# A minibinder against a Dichomitus squalens glycosyltransferase

The surface covered by this binder was largely helical, with exposed aromatic and aliphatic side chains bordered by charged ones. It belonged to a UDP-glycosyltransferase/glycogen phosphorylase from Dichomitus squalens, and the sequence here may be one domain of that protein.

Target: MPSGAFEAVKAEMPSSKETVSDESHAQEVLAFLDRSLASHGEKSVIYVFFGSLFWPTDPKKLYAVLGVLMDRNIPFVMSEAAVLSKRLPKEVQEKVVQYGYGLVSKWVPQQALLDHPATGWSLSHGGHNSTLETIMAGVPTIVWPIIADQPMNATYLSEDLDVAYELIEVRNGTGAGKIFRNGRVPIATIDAVKAEMGEILDRAFGEDGRRKRENLQRLRKTLQEAWSEHGVARREVEAFLDDL

Starting binder: MFRLRREFRFKSADGEDVIVRLYANPDMVRITVSADGFTATVFLDKDDPDLNPDYVLENIMLLVFGVLARVARRR

The predicted pose of the binder on its target:
């Protein structure tokens, strides 16, 4: 069974036990995306996820980011599928329900979501698989690095390739020290997270974000044919491993 | 020690040749990606039970990002 970032249409390859519940979650997510497309337009939705394992270590910063999305009338889908995920506090869940344009799901049909015309941005930890999957779907990312080793991808994508944003103020504990590449010291408070998220959203839904999306399409084109199911990269790697 | 086993290339959106080379010795795999004079390298253990095409392709793509980022910085 092929896996990886460039498997386009079968995003939610079932593990084993998730047949009926996955179909119900998929229907709910796709209906939400259709509704958001109708009400908020193309590329309006932010997809929030942290891969298969990790979750923010200070979840109050996540709740603050969701609050900023709701205050700005930005529709979102958040996955709680990660092993280390924590349920939203009841008060936050109630705010999301009252808001009406947020959906939180234990399971998400990820490739169908990324391919949906309503999906405009992802917000994720910047892991290798997540980065590849979003690029191949043409969806730019706001990176929330959780582990210090993840910032290398964030730097390449945000500063050098100009296809992403990086959240700095979400760092905490030992990760909140001076950032050597630019000398910046995170303030790392809830208010700093809110301010940074607001500034990024202003850029993401404006001209700066349109430029980053255009840059992402060029990066996607670089990889798309070679990484396809019959592309040169896959063929050569398979041949290499067969003879190893 | 390391012998070149496979080599392939593709074009970036800006027309750069991106060249991937796959090497092996008895214990290890070495992967290099080059563009515009920059090269990035990773080593993988042959005995890694997760050594499969998707894992290798993920490593190649990471090297591609690193090399293309360096090309972009030069401009």
């Amino acid at each position: 069974m092929p896996s990886g970032a460039f498997e386009a249409v079968k995003a939610e390859m079932p593990s084993s036990k998730e047949t009926v519940s996955d179909e119900s979650h998929a229907q709910e997510v796709l209906a939400f995306l259709d509704r958001s497309l109708a009400s908020h337009g193309e590329k309006s939705v932010i997809y929030v996820f942290f891969g298969s394992l990790f979750w923010p270590t200070d979840p109050k910063k996540l709740y603050a980011v969701l609050g900023v999305l709701m205050d700005r009338n930005i529709p979102f889908v958040m996955s709680e599928a990660a092993v280390l995920s924590k349920r939203l506090p009841k008060e936050v869940q109630e705010k999301v329900v009252q808001y009406g344009y947020g959906l939180v799901s234990k399971w998400v049909p990820q490739q169908a979501l990324l391919d949906h015309p309503a999906t405009g941005w992802s917000l994720s930890h910047g892991g290798h698989n997540s980065t590849l999957e979003t690029i191949m779907a043409g969806v730019p990312t706001i990176v929330w690095p959780i582990i210090a080793d993840q910032p290398m991808n964030a730097t390449y994508l945000s500063e050098d390739l100009d296809v992403a944003y990086e959240l700095i103020e979400v760092r905490n504990g030992t990760g909140a020290g001076k950032i050597f590449r630019n000398g910046r010291v995170p303030i790392a408070t809830i208010d700093a997270v809110k301010a940074e998220m607001g500034e990024i959203l202003d850029r993401a839904f404006g001209e700066d974000g349109r430029r980053k999306r255009e840059n992402l399409q060029r990066l996607r084109k670089t990889l798309q044919e070679a990484w396809s199911e019959h592309g040169v990269a896959r063929r050569e790697v398979e041949a290499f491993l067969d003879d190893l | 020690m390391f012998r070149l086993r496979r080599e392939f290339r593709f074009k970036s959106a800006d027309g750069e040749d991106v060249i991937v080379r796959l090497y092996a010795n008895p214990d290890m795999v070495r992967i290099t990606v080059s563009a515009d004079g920059f090269t990035a390298t990773v080593f993988l253990d042959k005995d890694d039970p997760d050594l499969n095409p998707d894992y290798v392709l993920e490593n190649i793509m990471l090297l591609v990002f690193g090399v293309l980022a360096r090309v972009a910085r030069r401009r």

All structures and binding changes described here were computed, and none was observed in an experiment.

The 75-residue binder laid its strands against the target's Thr222, Ala226, Glu236 and Phe240. Its helix ran from the target's Leu241 past Trp227 and His128 to Asp160. Below, residues numbered above 75 always belong to the target.

## The strands and their loop, and the helix beside them

The first candidate, R6K/L22Y/A24G/L62I, made for a far worse predicted binder than the starting design. The binder's Arg6 had formed a salt bridge with Glu236 and joined Leu22 and Ala24 around Phe240, while Leu62 had touched His128. The variant could not be placed reliably on the target, so its contacts were unknown and no single edit could be blamed.

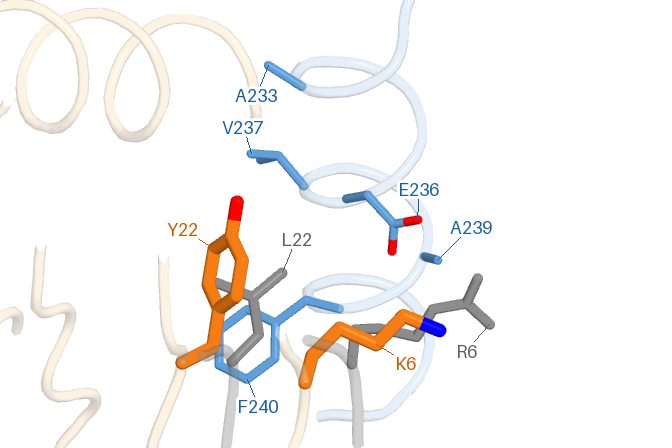
L22Y and R6K near the target's Glu236, Val237 and Phe240, with old side chains gray, new ones orange and target residues blue. Dashes in these pictures mark polar contacts in a single prediction; a bond that most other predictions lack is treated as absent in the text.

The model said E58R weakened the interface. Glu58, on the binder's helix, had only grazed Asn129, whereas arginine hydrogen-bonded to it and packed against Leu132. These added contacts did not explain the setback.

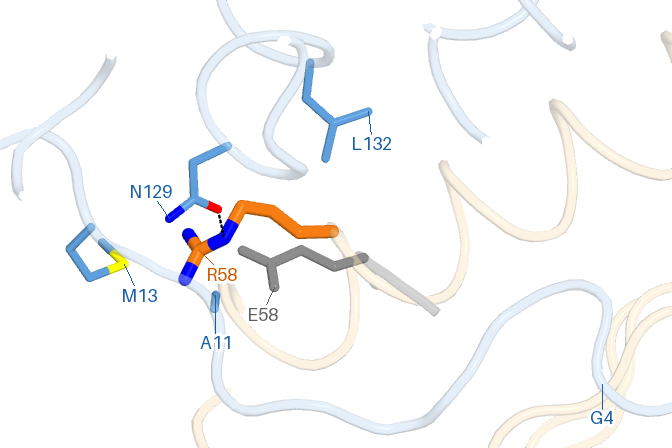
E58R with the target's Asn129 and Leu132.

In simulations of the complex, the F10L variant was predicted to bind far less favorably than the starting design. Phe10, on the binder's first strand, had rested on Thr222, Ala226 and Trp227. Leucine only brushed Ala226, Val232 and Ala233, and the binder shifted. The broad ring probably filled a space that the smaller side chain could not.

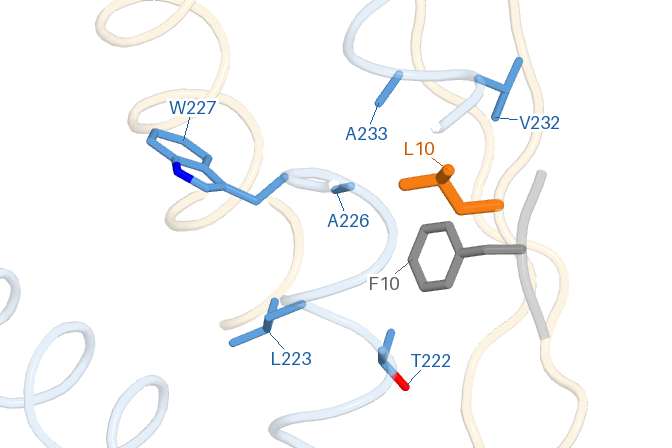
F10L among the target's Thr222, Ala226, Trp227 and Val232.

The F65R variant was predicted to be a much weaker binder. The helix's Phe65 had nestled among Thr131, Ile135, Leu219 and Leu223. Arginine lay against Leu219 and Thr222 instead, and the binder moved, loosening the hold of its Phe8 and Phe10. A charge was probably costly in this largely nonpolar patch.

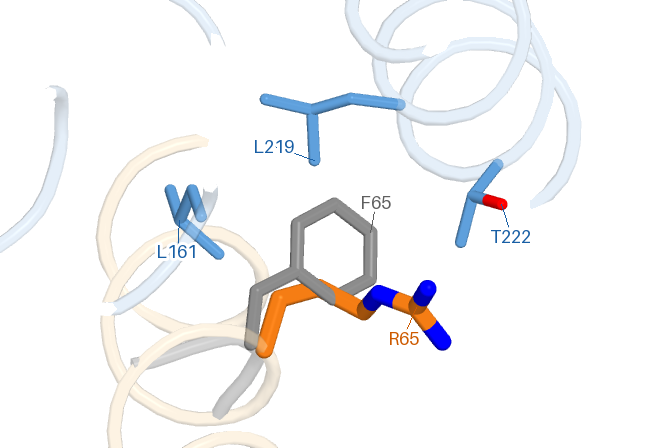
F65R near the target's Leu161, Leu219 and Thr222, with the old binder laid onto the new pose.

D14S made for a far worse binder in the calculations. Asp14, in the loop after the binder's first strand, had made only faint contact with Arg218, and serine made no lasting contact. The binder shifted, and its Phe8, Phe10 and Ala13 each lost packing. The negative charge may have helped position the loop beside Arg218. The starting design remained the best design so far.

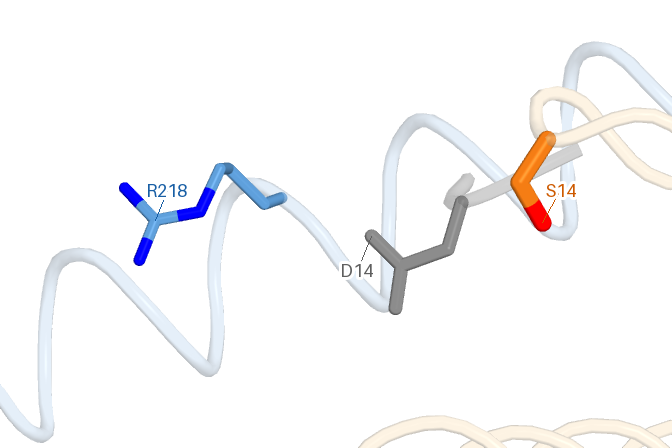
D14S beside the target's Arg218.

## The middle of the helix

According to the model, M61S strengthened the interface. The binder's Met61 had packed against Leu132, Leu223 and Trp227, and serine kept all but Leu223. Nearby, the backbone of Leu57 gained a hydrogen bond to Trp227, and Glu58 settled against Asn129. The small side chain may have let the helix sit closer in this setting. M61S was carried forward.

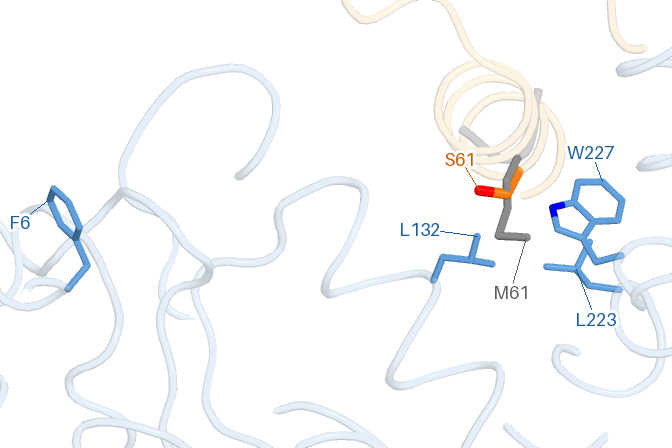
M61S with the target's Leu132, Leu223 and Trp227.

The L22I/E58R/R73W variant was predicted to bind less favorably than the best design so far. On the binder's second strand, Ile22 kept Phe240 but lost Val237. Arg58 again hydrogen-bonded to Asn129, while Trp73 gave up the salt bridge that Arg73 had made with Asp160. The binder's Arg6 also lost a salt bridge, to Asp243. Any of these losses could have contributed.

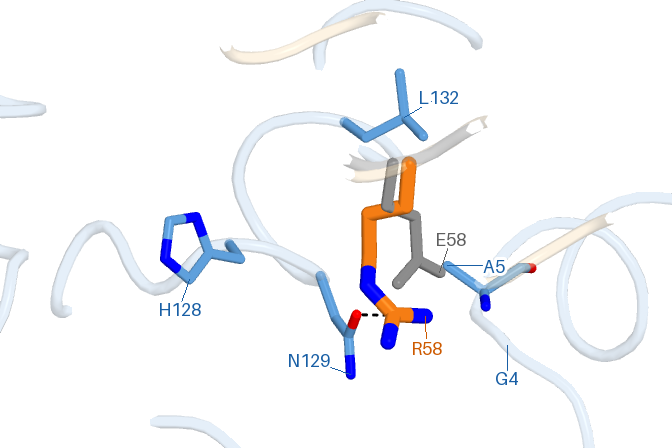
E58R near the target's His128, Asn129 and Leu132.

The L62W variant was a stronger predicted binder than the best design so far. Where the binder's Leu62 had touched only His128, tryptophan spread across His128, Thr131, Asn153, Tyr156 and Leu157 and hydrogen-bonded to the backbone of His128. Ser61 also gained a hydrogen bond to Trp227. An indole offers both a broad face and a hydrogen-bond donor, which plausibly suited this partly polar hollow. L62W was kept alongside M61S.

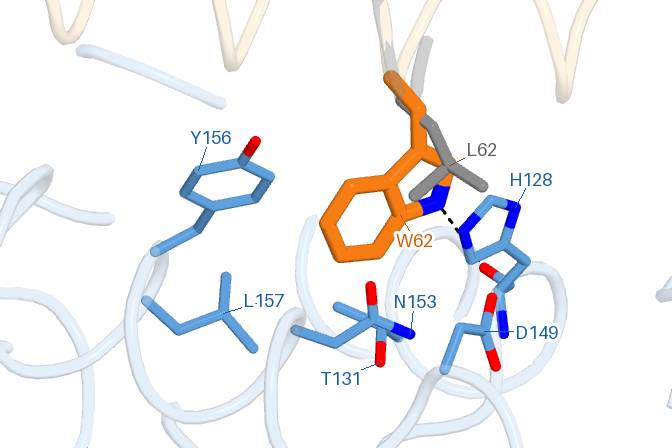
L62W among the target's His128, Thr131, Asn153, Tyr156 and Leu157.

## The first strand and the flanks of the interface

F8I/K11P/V56I made for a worse binder in the model. Replacing the binder's Phe8 with isoleucine preserved contact with Ala233 and Glu236 but gave up Val232, and Phe10 lost Leu223. Pro11 grazed Thr222 as lysine had, and Ile56 kept valine's partners, Val237 and Leu241. The lost ring may have mattered, as may a proline's inability to donate a strand hydrogen bond, but the edits were not tested separately.

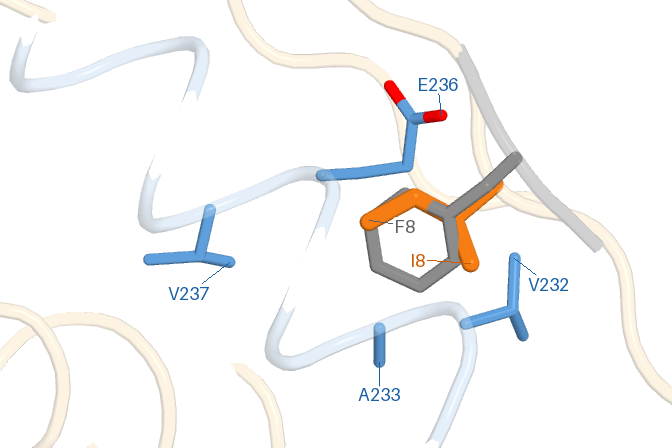
F8I with the target's Val232, Ala233, Glu236 and Val237.

The model said E16Q/P53T/G66E strengthened the interface. Binder position 16 stayed clear of the target. At the start of the helix, Thr53 kept proline's contact with Glu238 and exchanged Leu241 for Arg234 and Val237. Glu66 reached Tyr156, where glycine had made no lasting contact, and Phe65 also gained Tyr156, although Phe10 lost some packing. Replacing glycine can steady a helix, but the credit could not be divided, and all three edits went forward.

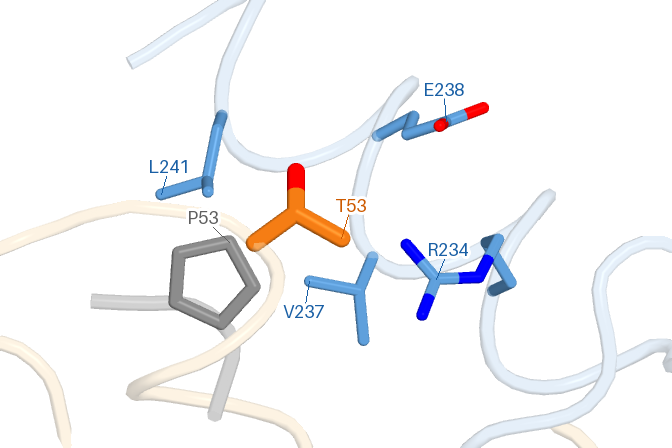
P53T near the target's Arg234, Val237, Glu238 and Leu241.

In the modelled complex, the K11E variant bound about as favorably as the best design so far. Neither lysine nor glutamate at this strand position held on to the target, which probably explained why reversing the charge mattered so little. The edit was not kept.

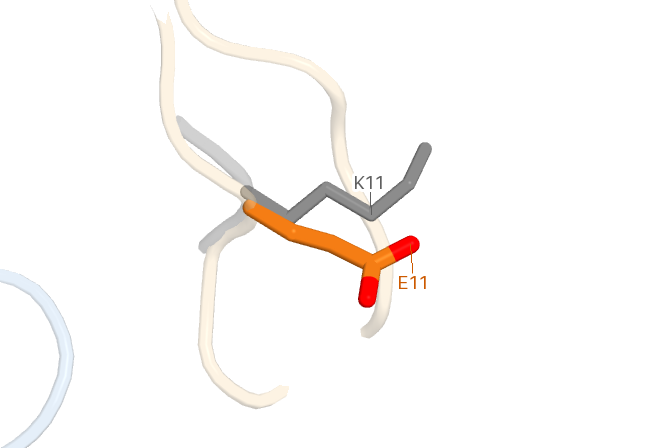
K11E, with no target residue close enough to be drawn.

## Along the helix, from Asp160 to Arg234

The F65V variant was essentially no different in predicted binding. The binder's Phe65 had by then been packing against Thr131, Ile135, Tyr156, Leu157 and Leu161. Valine merely skimmed Leu157, Leu161 and Leu223, while Ala69 gained contact with Asp160. Taken with F65R, this suggested that nonpolar character mattered more than size here, at least with Trp62 present. Phe65 stayed.

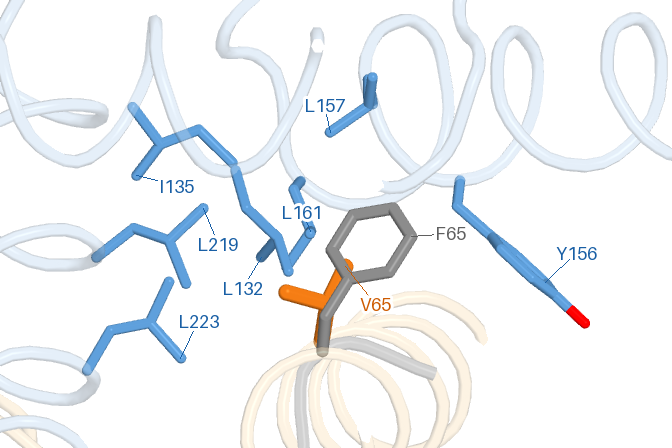
F65V among the target's Ile135, Tyr156, Leu157, Leu161 and Leu223.

E66K made for a practically unchanged binder in the calculations. Lysine lay against Tyr156 just as the binder's Glu66 had, suggesting that this contact relied on the side chain's carbon atoms more than its charge. Glu66 was retained.

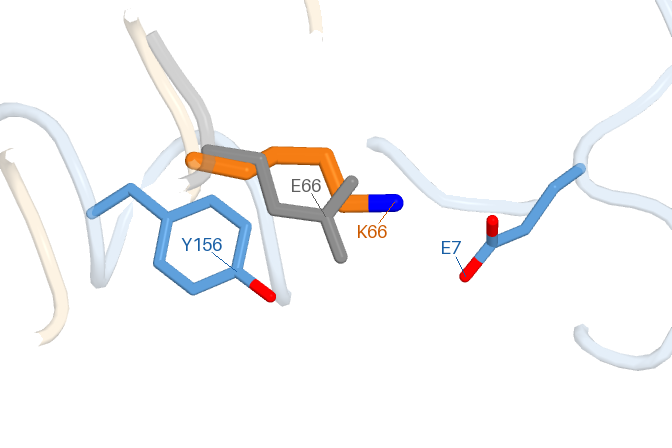
E66K beside the target's Tyr156.

By the model's account, S61N/A69R/R70M/R73Y greatly weakened the interface. The binder's Asn61 preserved serine's hydrogen bond to Trp227. Arg69 hydrogen-bonded to Tyr156 through a backbone atom but lost alanine's contact with Leu161, and Met70 lost arginine's light touch on Tyr156. Tyr73 could not maintain the Asp160 salt bridge, and the binder shifted. Crowding at position 69 and the missing ion pair were both plausible causes, though neither was isolated.

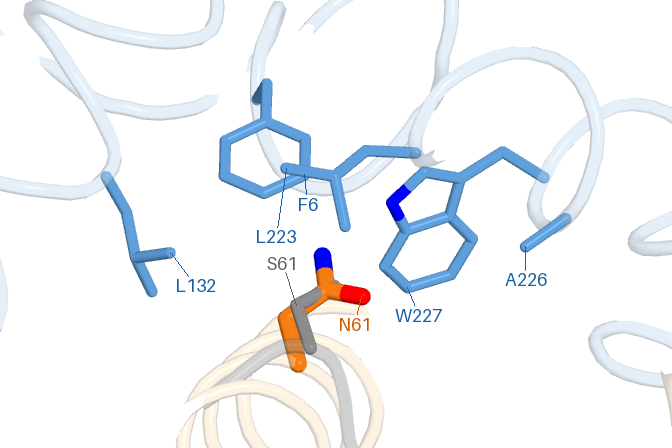
S61N with the target's Leu132, Leu223, Ala226 and Trp227.

The D54I variant was computed to bind about as favorably as the best design so far. Near the start of the binder's helix, Asp54 had formed a salt bridge with Arg234, and isoleucine packed against Trp227 instead. The two interactions may have been of similar value. Asp54 remained.

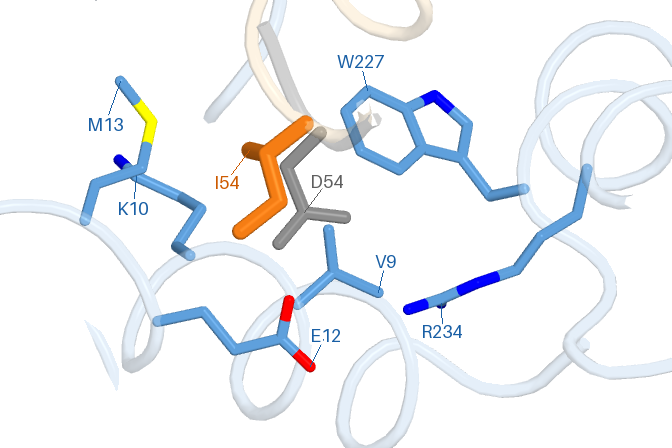
D54I near the target's Trp227 and Arg234.

The E58R/S61M/V64I/F65V variant was predicted to be a stronger binder than the best design so far. The binder's Arg58 now formed a salt bridge with Glu133, where glutamate had only grazed the surface. The restored Met61 gave up serine's hydrogen bond but packed against Leu132, Met136, Leu223 and Trp227. Ile64 kept valine's contact with Leu223, and Val65 joined it there, leaving phenylalanine's former partners.

Earlier, E58R alone had hurt, removing Met61 had helped and F65V had been neutral, so their effects apparently depended on their neighbors. The smaller Val65 may have made room for methionine, but no variant tested that idea. All four edits were kept.

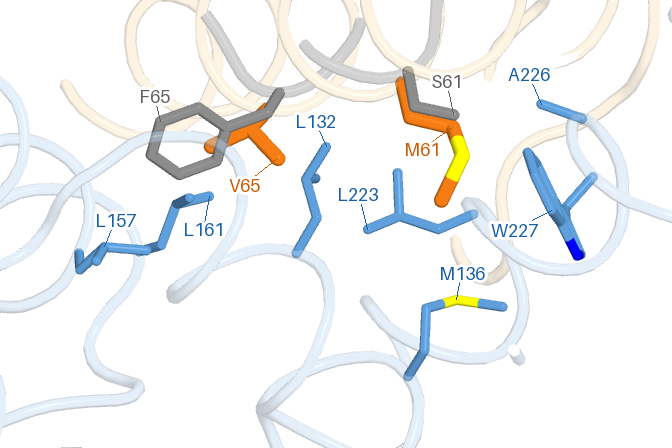
F65V and S61M among the target's Leu132, Met136, Leu223 and Trp227.

## The whole interface

That candidate was the best overall, with a confidently modelled interface and far better predicted binding than the start. It carried E16Q/P53T/E58R/L62W/V64I/F65V/G66E, with position 61 back at methionine.

Final binder: MFRLRREFRFKSADGQDVIVRLYANPDMVRITVSADGFTATVFLDKDDPDLNTDYVLRNIMWLIVEVLARVARRR

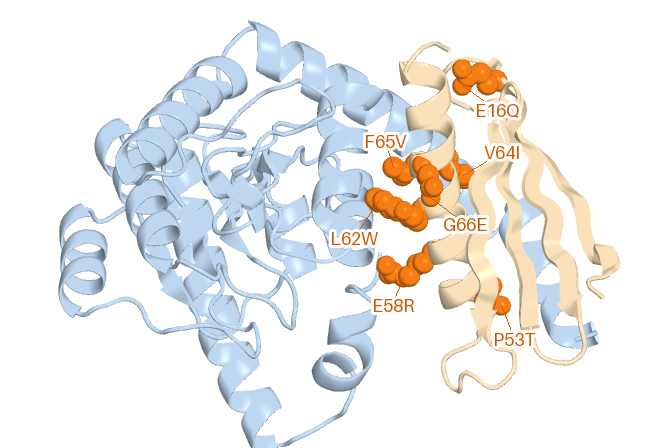
The final complex, with the target pale blue, the binder pale orange and side chains that differ from the start as orange spheres.

## What this target wants

On the binder's strands, the predictions favored phenylalanine at position 10 against Ala226 and, just beyond it, aspartate at 14 beside Arg218. Phe8 near Val232 and the cluster of Arg6, Leu22 and Ala24 around Phe240 also seemed worth keeping, though they were changed only in combinations.

On the helix, the predictions favored tryptophan at 62 between His128 and Asn153, and a nonpolar residue at 65, large or small. Leu57 against Trp227 and Val237 was never varied. Serine and methionine each suited position 61 in different settings, and arginine at 58 featured in an improvement only when it reached Glu133. Both candidates that gave up Arg73 and its salt bridge to Asp160 fared worse, although both carried other edits.

Positions 11 and 66 tolerated either charge, and 54 accepted aspartate or isoleucine. The predictions argued most clearly against shrinking Phe10 to leucine, replacing Asp14 with serine, or putting arginine into the nonpolar patch at 65.